Mutational analysis of an antibody Fv modeled against the iron dicitrate transport regulator FecR

Target, from Pseudomonadota FecR (possibly a single domain): MEPWPADRQRQRLDDFVAELGRYRQGWLRCDPAVGHLRISGTFALGDSEQTLQALVDALPIRAQRRTRFWVTLTAA

Starting Fv: VH: QVHLEESGGGLVKPGGSLRLSCVASGFTFSSYDMSWIRQAPGKGLEWLSYISKDGSEISNADSMKGRFTISRDNARSSLYLQVHSLRVEDTAVYYCARDSLLSPFSPGVFDHWGQGTLVTVSS VL: QSALTQPPSASGTPGQRVTISCSGSSSKSGIDSVHWYQQLPGTAPKLLIYSTYKRPSGVPDRFSGSRSGTSASLAISGLRSEDEADYYCAAFDNSIDGAVFGTGTKVTVL

Here is the predicted structure of the unmutated complex.
């Protein structure tokens, strides 16, 4: 699957994170507590760090590095 | 001032063993994951092993599996690499490196390195 | 023994712009964060760029990172004699659960 920009309209954060995780290096998880949050816009799936920074900037969430191989999005 | 100082290198015969040490200062050692990276003379960088800040998670490069053991002692701000069954191709400068907290998204960002300790394996 | 591919050398005269490419994984998603290290002769590597674009404190803004498609690039603008060094890209490789370095590029200032 090619990682290119795709429009989203009120997609659940947990669904988007699962999709983004297929295109990044390292494991990516969404805490169930924030999975319900909705996102809208166009996102480049091939540039995971810019996309993750955009999510953290737009939503009441933060990224936590649990190990070298794990990043979890949690409530801010 | 963040500082990492490796020691324990030297000349050994094939089949020998060494214990490399890295002493950390100028930062809270127990807050950082650490790695060992080596560089053979005239060659590039090769990642060897990783240990998490509390020591609970370890990852090793496949080429080093079974012969190298990473450990840490947070009370002494020290990182170790036990190397066994040394071969001539293990001749290299061995660096300890701190895994950065600069990005919550990117693992394996080595923001500080020691000056290295030379291991020479001579047949 | 995977490695990211870099040109073995690059050169320029003082004041010029030099770019170094870094490519690797054949994976369909094989483009993500790349980090760059500078190794001056006889010294340990130093972090130059992390997360593809970002400079740690103390790195001059004439060093910049970018990406395009399946590759990343380091650019050195305003080349100076002190920039003569080896440069390595690095990334995390999910298939080995570890870091992988590029083959290295020797930059020569003419």
């Amino acid at each position: 699957m090619e990682p290119w920009p795709a429009d989203r309209q009120r997609q659940r954060l947990d669904d988007f994170v699962a999709e983004l995780g297929r295109y990044r290096q390292g494991w990516l998880r969404c805490d169930p507590a924030v999975g319900h949050l909705r996102i809208s816009g166009t996102f480049a799936l091939g540039d995971s760090e810019q996309t993750l920074q955009a999510l953290v900037d737009a939503l009441p969430i933060r990224a936590q590095r649990r190990t070298r191989f794990w990043v979890t999005l949690t409530a801010a | 001032q963040v500082h990492l100082e490796e020691s324990g290198g030297g000349l050994v015969k094939p089949g020998g063993s060494l214990r490399l040490s890295c002493v950390a200062s100028g930062f809270t050692f127990s807050s950082y994951d650490m790695s060992w990276i080596r560089q053979a003379p005239g060659k590039g960088l090769e990642w060897l092993s990783y240990i998490s800040k509390d020591g609970s998670e370890i990852s090793n490069a496949d080429s080093m599996k079974g012969r190298f053991t990473i450990s840490r002692d947070n009370a002494r701000s020290s990182l170790y690499l036990q190397v066994h069954s040394l071969r001539v191709e293990d001749t290299a400068v061995y660096y300890c490196a701190r895994d950065s907290l600069l990005s919550p998204f990117s693992p394996g960002v080595f923001d500080h390195w020691g000056q290295g300790t030379l291991v020479t394996v001579s047949s | 023994q995977s490695a990211l591919t870099q040109p073995p050398s690059a050169s320029g005269t003082p004041g010029q712009r030099v770019t170094i490419s870094c490519s690797g994984s054949s994976s369909k998603s094989g483009i993500d964060s790349v980090h760059w290290y500078q190794q001056l002769p006889g010294t340990a590597p130093k972090l130059l760029i992390y997360s593809t674009y970002k400079r740690p404190s103390g790195v001059p803004d004439r060093f910049s990172g970018s990406r395009s498609g399946t590759s990343a690039s380091l650019a050195i603008s305003g080349l100076r004699s002190e920039d003569e060094a080896d440069y390595y890209c690095a990334a995390f490789d999910n298939s080995i659960d570890g870091a992988v370095f590029g083959t290295g590029t020797k930059v020569t200032v003419l």

Residues are numbered sequentially along each chain, not by an antibody scheme. Binder residues carry the prefix VH or VL, and all others belong to the target. Every structure and binding outcome here is a prediction from a modeled complex, not a measurement.

The site combines a helical face around Glu49, a strand at Ala63, and loops at Arg24 to Trp27, Gly46 to Asp47 and Arg65 to Phe69. In the starting complex, VH Phe105 of CDR-H3 lies against Glu49, Leu52, Gln53, Val56 and Ala63, while serines from both chains hydrogen-bond to Glu49. CDR-H2 faces Thr67 to Phe69, and CDR-L1 and CDR-L3 meet at Gln25. Each mutant is compared with its parent, the best design up to that point.

The first mutant is VH Ser106Tyr, at a CDR-H3 serine that hydrogen-bonds to Glu49 through backbone and side chain. It ranks worse, and the model cannot place the Fv reliably. A phenol ring is probably too large to offer its hydroxyl from the same position.

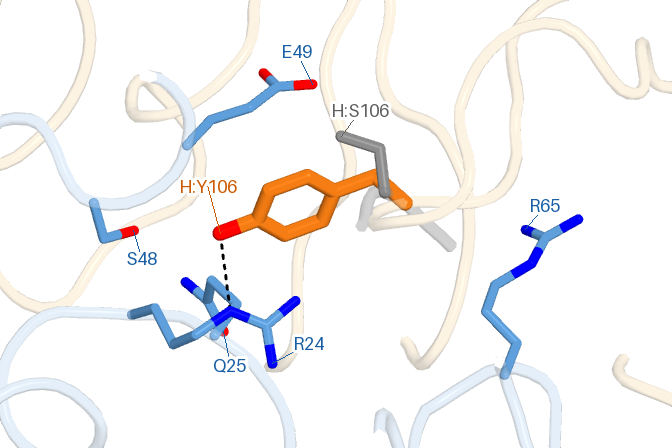
VH Ser106Tyr near target Glu49 and Arg65, with the old side chain in gray, the new one in orange and target residues in blue. In every panel, a dashed line is a polar contact in that particular model; the text goes by what most predictions agree on, which may be fewer bonds.

In VL Asp32Tyr + VL Ala99Gln, the CDR-L1 aspartate being replaced hydrogen-bonds to Ser48 and the Gln25 backbone, and the CDR-L3 alanine grazes Arg68. Predicted affinity falls. No dependable complex emerges, and either larger side chain could be crowding the interface.

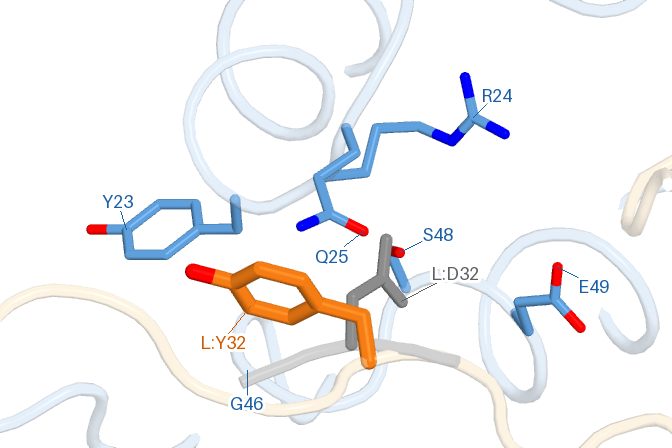
VL Asp32Tyr with target Gln25, Ser48 and Glu49.

VL Tyr53Lys replaces a CDR-L2 tyrosine that hydrogen-bonds to Asp47 and rests against Gln50. The calculation disfavors it and leaves the binding mode uncertain. Lysine could in principle pair with Asp47, but a flexible chain may be a poor substitute for a ring that both packs and holds a hydroxyl in place.

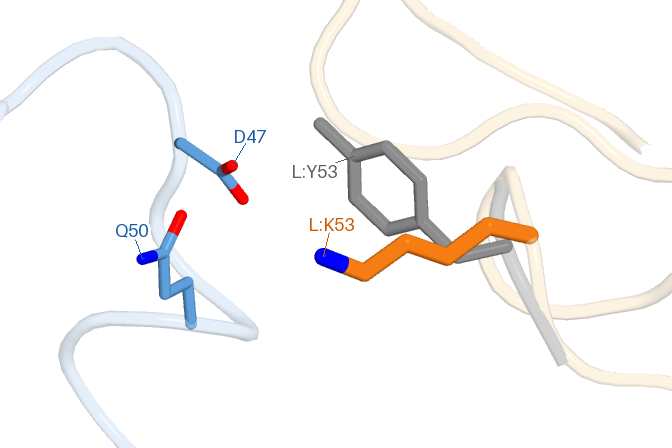
VL Tyr53Lys with target Asp47 and Gln50.

VH Gly108Leu adds a side chain at a CDR-H3 position that only brushes Arg68. The mutant ranks better and becomes the parent. The leucine packs against Phe69, as VH Pro107 now does, and VL Phe92 reaches Trp27. Covering these aromatic residues appears to outweigh the lost backbone hydrogen bonds from VH Tyr50 to Arg68 and from VH Ser103 to Arg65.

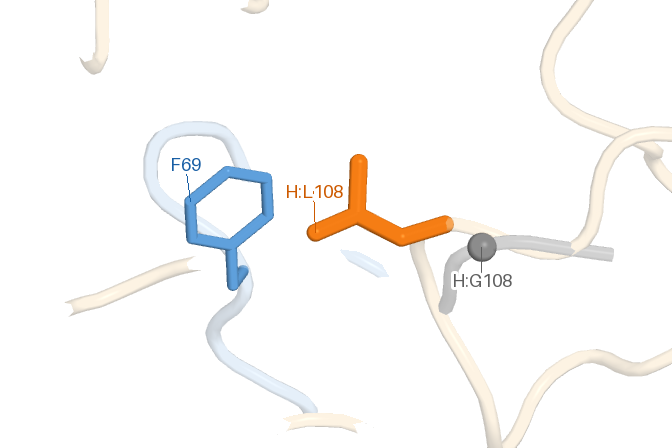
VH Gly108Leu with target Phe69.

Next is VH Glu57Tyr + VL Ile31Leu + VL Asp32Glu. The CDR-H2 glutamate lies against Arg68, the isoleucine skims Gln25 and Gly46, and the aspartate bonds to Gln25 and Ser48 close to the like charge of Asp47. By the model, this mutant is less likely to bind. The tyrosine spreads over Thr67, Arg68 and Trp70, and VL Glu32 still bonds to Ser48. However, VL Ser33 and VL Ser51 release Glu49, and VL Asp97 loses its salt bridge to Arg68. These losses may explain the result, though no single mutation can be blamed.

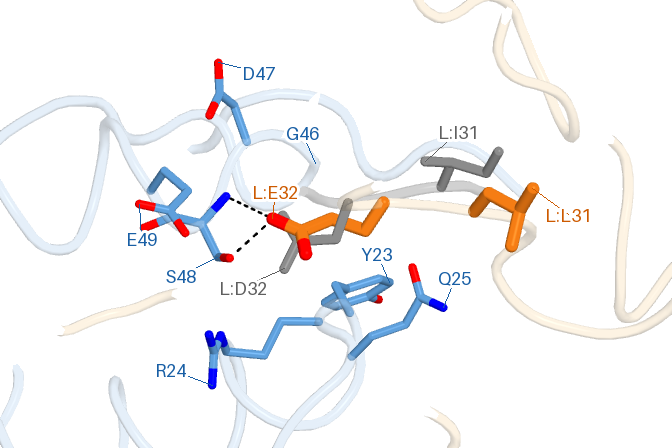
VL Asp32Glu and VL Ile31Leu with target Gln25, Asp47, Ser48 and Glu49.

VH Tyr50Phe + VL Phe92Val + VL Asp97Ala alters residues that all touch Phe69. VL Phe92 also covers Gln25 to Trp27, while VL Asp97 hydrogen-bonds to Trp27 and pairs with Arg68. The combination is computed to be unfavorable, with no well-defined complex. Shrinking the CDR-L3 ring and removing the neighboring charge plausibly strips this patch of both packing and polar support.

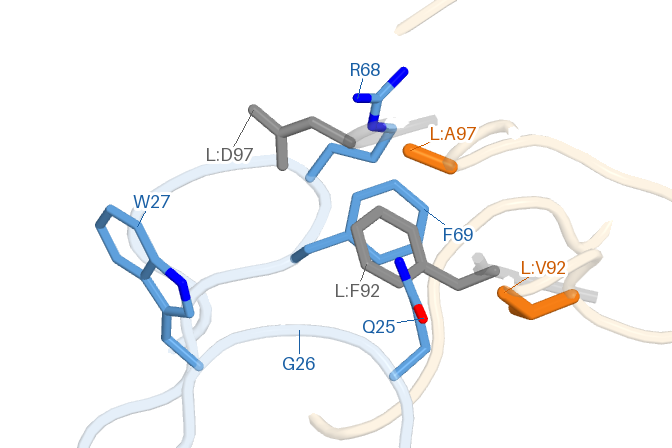
VL Phe92Val and VL Asp97Ala with target Trp27, Arg68 and Phe69.

VH Pro104Asp + VH Leu108Gly + VL Ala91Val changes a proline resting on Ala63, the leucine on Phe69 and an alanine at the fringe of Gln25. Predicted affinity falls sharply, and the docking is unreliable. Reverting the leucine gives up an earlier gain, and a carboxylate beside the methyl group of Ala63 may add to the cost.

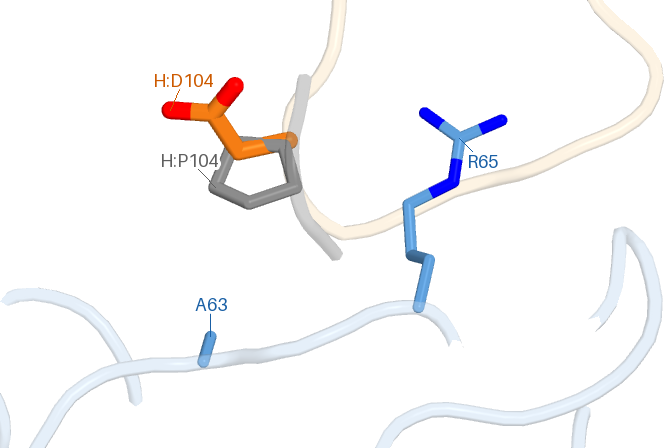
VH Pro104Asp with target Ala63 and Arg65.

VH Pro104Leu + VL Asp32Glu revisits the proline at Ala63 and the aspartate at Gln25 and Ser48. It ranks far worse. With no trustworthy structure the contributions cannot be separated, although this is another unfavorable mutant in which the aspartate is lengthened.

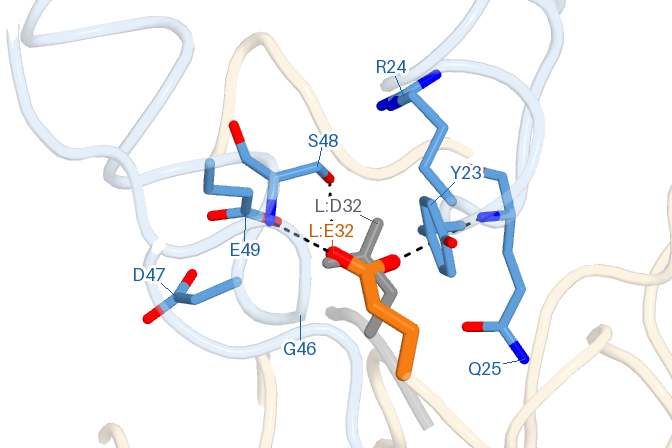
VL Asp32Glu with target Gln25, Asp47 and Ser48.

VL Asp32Tyr is then made alone, again replacing the hydrogen bonds to Gln25 and Ser48. It is strongly disfavored by the calculation, which settles on no clear orientation. Together with the glutamate mutants, this suggests that the position needs a short hydrogen-bonding side chain, even with Asp47 nearby.

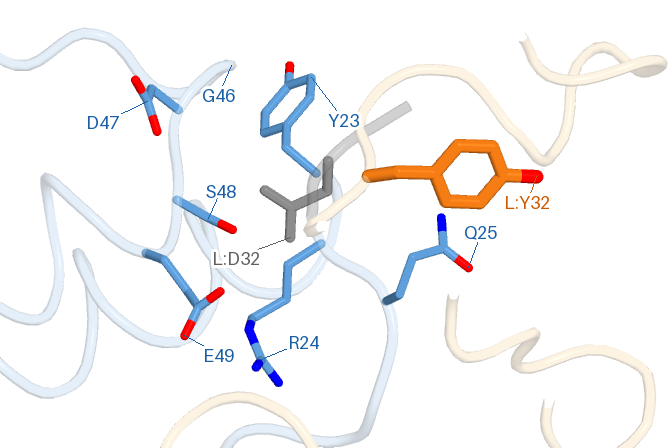
VL Asp32Tyr with target Gln25, Gly46, Asp47 and Ser48.

VH Ser52Phe changes a CDR-H2 serine with no persistent target contact. The ranking is essentially unchanged, and the parent is retained. The ring reaches Arg66 and Thr67, and VH Glu57 gains a hydrogen bond to the Arg68 backbone. Extra contact with this polar stretch seems to be worth little.

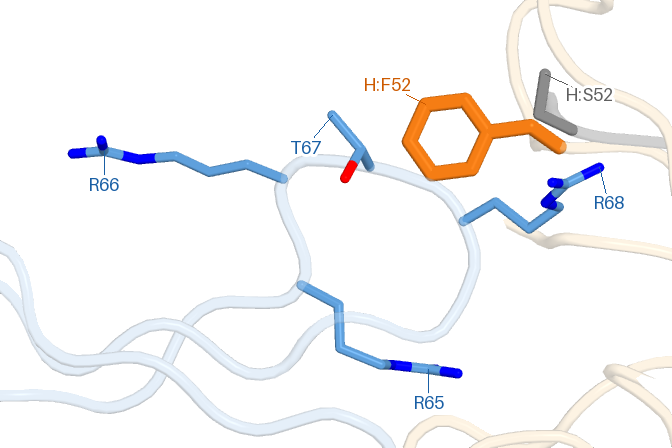
VH Ser52Phe with target Arg66 and Thr67.

VH Asp99Trp + VH Ser103Asn replaces CDR-H3 residues that form a salt bridge to Arg65 and a hydrogen bond to Glu49, respectively. Predicted affinity holds about level, so neither is carried forward. The tryptophan lies against Arg65 and Phe69, and the asparagine keeps the bond to Glu49. New packing may roughly repay the lost ion pair.

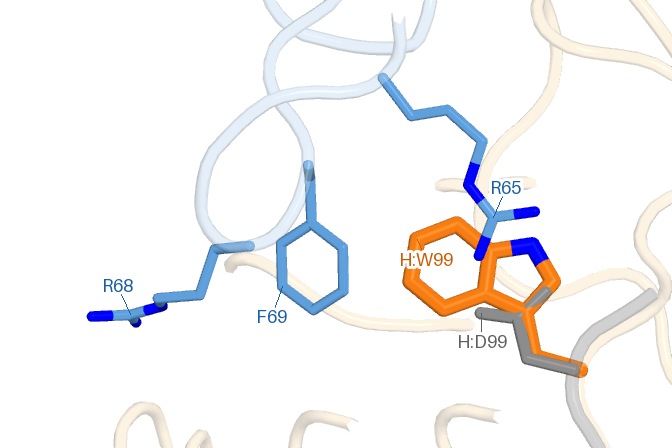
VH Asp99Trp with target Arg65 and Phe69.

VL Asp93Tyr concerns a CDR-L3 aspartate that makes no lasting contact with FecR. The calculation favors it, and it becomes the parent. The tyrosine only grazes Gln25, which gains a hydrogen bond from the VL Asn94 backbone and loses some contact with VL Asp32. Direct contacts hardly explain the gain, which may reflect an adjustment of the loop.

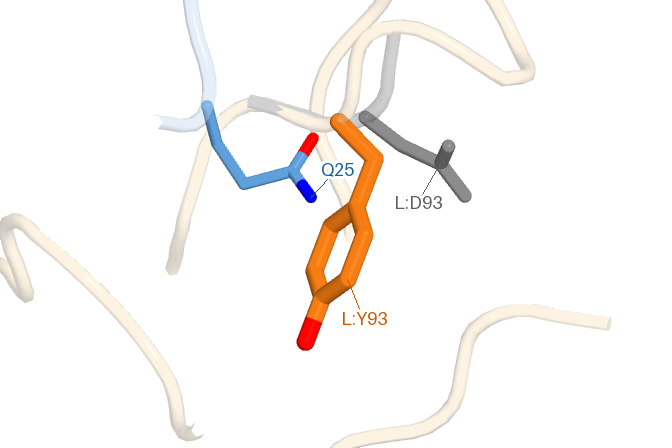
VL Asp93Tyr with target Gln25.

VH Pro104Leu is now tested alone at the Ala63 contact. The mutant ranks worse. Leucine makes only glancing contact with Ala63, Arg65 and Val71. Although VH Ser100 gains a backbone bond to Arg65, VH Phe105 leaves Val56 and VL Tyr53 loses its bond to Asp47. The leucine apparently disturbs the fit without packing well itself.

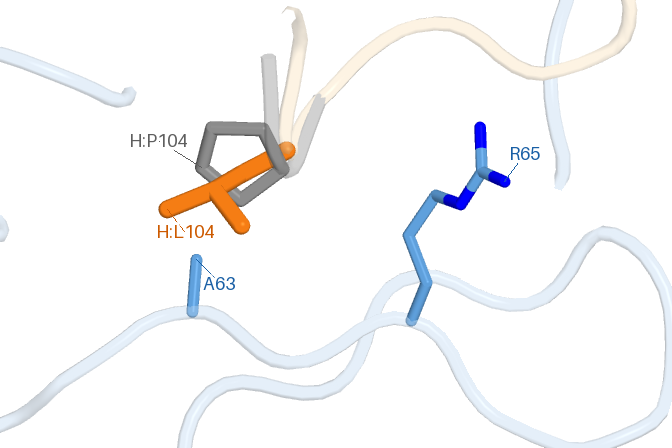
VH Pro104Leu with target Ala63 and Arg65.

In VH Tyr50Trp + VH Pro107Ala, the original CDR-H2 tyrosine packs against Arg68 and Phe69, and the CDR-H3 proline against Phe69. Predicted affinity rises, and both mutations are kept. Tryptophan retains the same partners, while alanine touches Arg65 as well as Phe69. A broader ring and a less constrained loop could each help, but their effects are not separated.

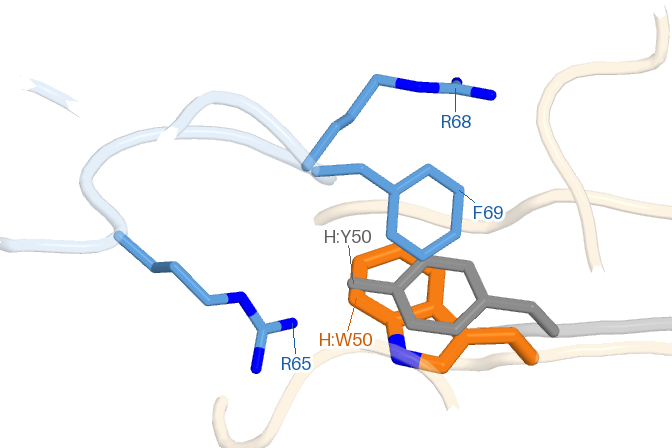
VH Tyr50Trp with target Arg68 and Phe69.

VH Ser103Ile + VH Leu108Ile + VL Phe92Gln replaces a serine bonded to Glu49, the leucine on Phe69, and the ring spanning Gly26, Trp27 and Phe69. By the model, binding is much less likely, and no credible complex is found. Isoleucine cannot keep the side-chain hydrogen bond that asparagine preserved, and glutamine lacks an aromatic face. Either could account for the result, as could the reshaped leucine.

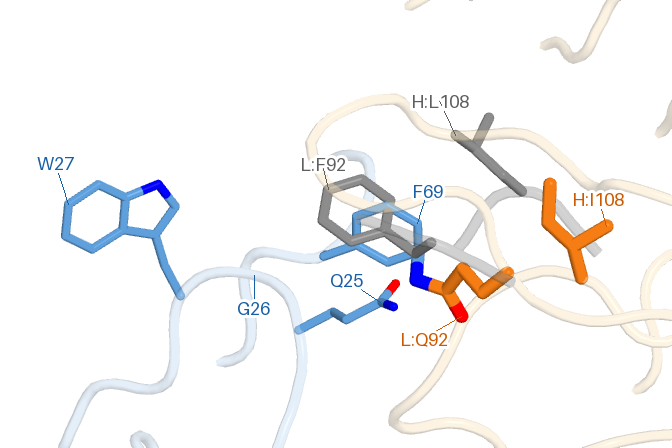
VL Phe92Gln and VH Leu108Ile with target Gly26, Trp27 and Phe69.

VH Pro104Ile + VL Ile31Leu pairs another substitution at the Ala63 contact with one at a CDR-L1 residue now clear of the target. The pair is computed to be favorable and is carried forward. VH Ile104 packs along Ala63, Gln64 and Arg65, and its backbone hydrogen-bonds to Arg65. VL Leu31 stays off the target. Framework VL Arg67 gains a salt bridge to Asp47, while VH Phe105 loses Val56 and VH Ala107 loses Arg65. A β-branched side chain may suit this strand better than leucine does, though the VL mutation could contribute indirectly.

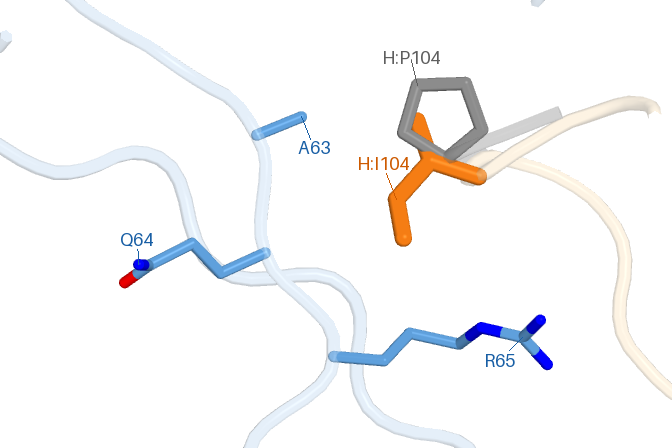
VH Pro104Ile with target Ala63, Gln64 and Arg65.

VL Asp97Asn neutralizes the CDR-L3 aspartate that contacts Trp27, Arg68 and Phe69. Predicted affinity falls. Asparagine keeps the Trp27 hydrogen bond and the Phe69 packing but cannot form the Arg68 salt bridge, and a new backbone bond from VH Ser106 to Arg65 does not compensate. With shape nearly conserved, the missing charge is the likely cause.

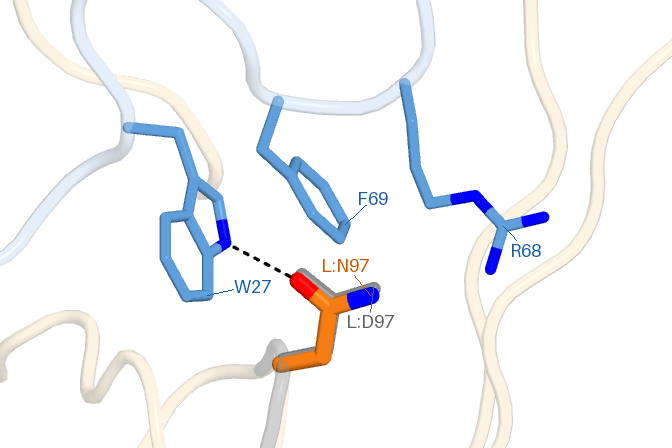
VL Asp97Asn with target Trp27, Arg68 and Phe69.

In VH Glu57Gln + VH Val109Ile + VL Gly30Val, the glutamate lies against Thr67 and Arg68 and bonds to the Arg68 backbone, while the valine and glycine have no stable target contacts. The mutant ranks better and is adopted. Glutamine keeps those contacts and adds a hydrogen bond to the Arg66 backbone, plausibly because an amide can donate as well as accept. VL Val30 reaches Pro3 and Gly46, VH Ile109 stays off the target, and VH Phe105 regains Val56. The gain cannot be assigned to one mutation.

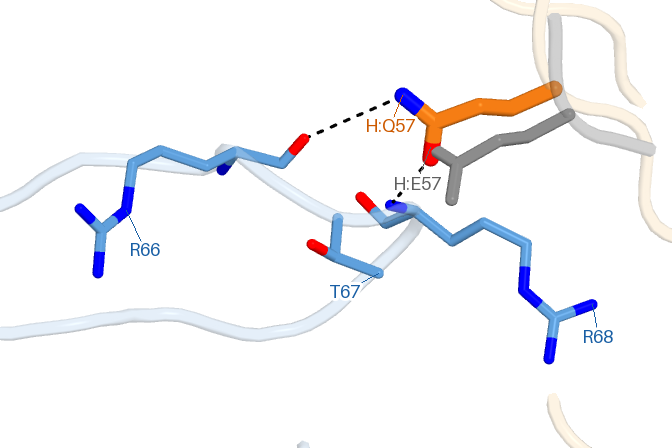
VH Glu57Gln with target Arg66, Thr67 and Arg68.

This last mutant is the best design overall, ranking far better than the start with a confidently modeled interface. It carries VH Tyr50Trp + Glu57Gln + Pro104Ile + Pro107Ala + Gly108Leu + Val109Ile and VL Gly30Val + Ile31Leu + Asp93Tyr.

Final Fv: VH: QVHLEESGGGLVKPGGSLRLSCVASGFTFSSYDMSWIRQAPGKGLEWLSWISKDGSQISNADSMKGRFTISRDNARSSLYLQVHSLRVEDTAVYYCARDSLLSIFSALIFDHWGQGTLVTVSS VL: QSALTQPPSASGTPGQRVTISCSGSSSKSVLDSVHWYQQLPGTAPKLLIYSTYKRPSGVPDRFSGSRSGTSASLAISGLRSEDEADYYCAAFYNSIDGAVFGTGTKVTVL

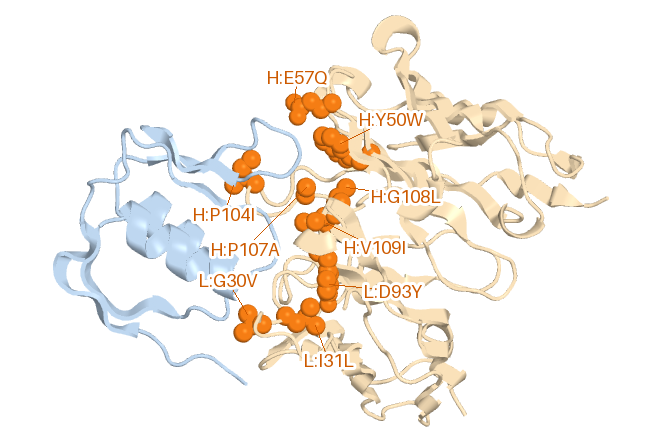
The final complex, with the target in pale blue, the binder in pale orange and side chains that differ from the start as orange spheres.

The predictions favor a binder that surrounds Phe69 and Trp27 with nonpolar side chains, here VH Trp50, VH Leu108 and VL Phe92, and presents a carboxylate to Arg68 from VL 97. Glu49 is best met by small hydrogen-bond donors at VH 103, VH 106, VL 33 and VL 51, with the ring of VH Phe105 on the adjacent helix. Ser48 suits a short aspartate at VL 32, and Asp47 suits VL Tyr53 and VL Arg67. Isoleucine at VH 104, glutamine at VH 57 and valine at VL 30 are supported only in combination, and tyrosine at VL 93 helps for unclear reasons. The calculations argue against bulk at VH 106 or VL 32, leucine at VH 104, lysine at VL 53 and loss of the VL 97 charge, and, less directly, against removing the ring at VL 92.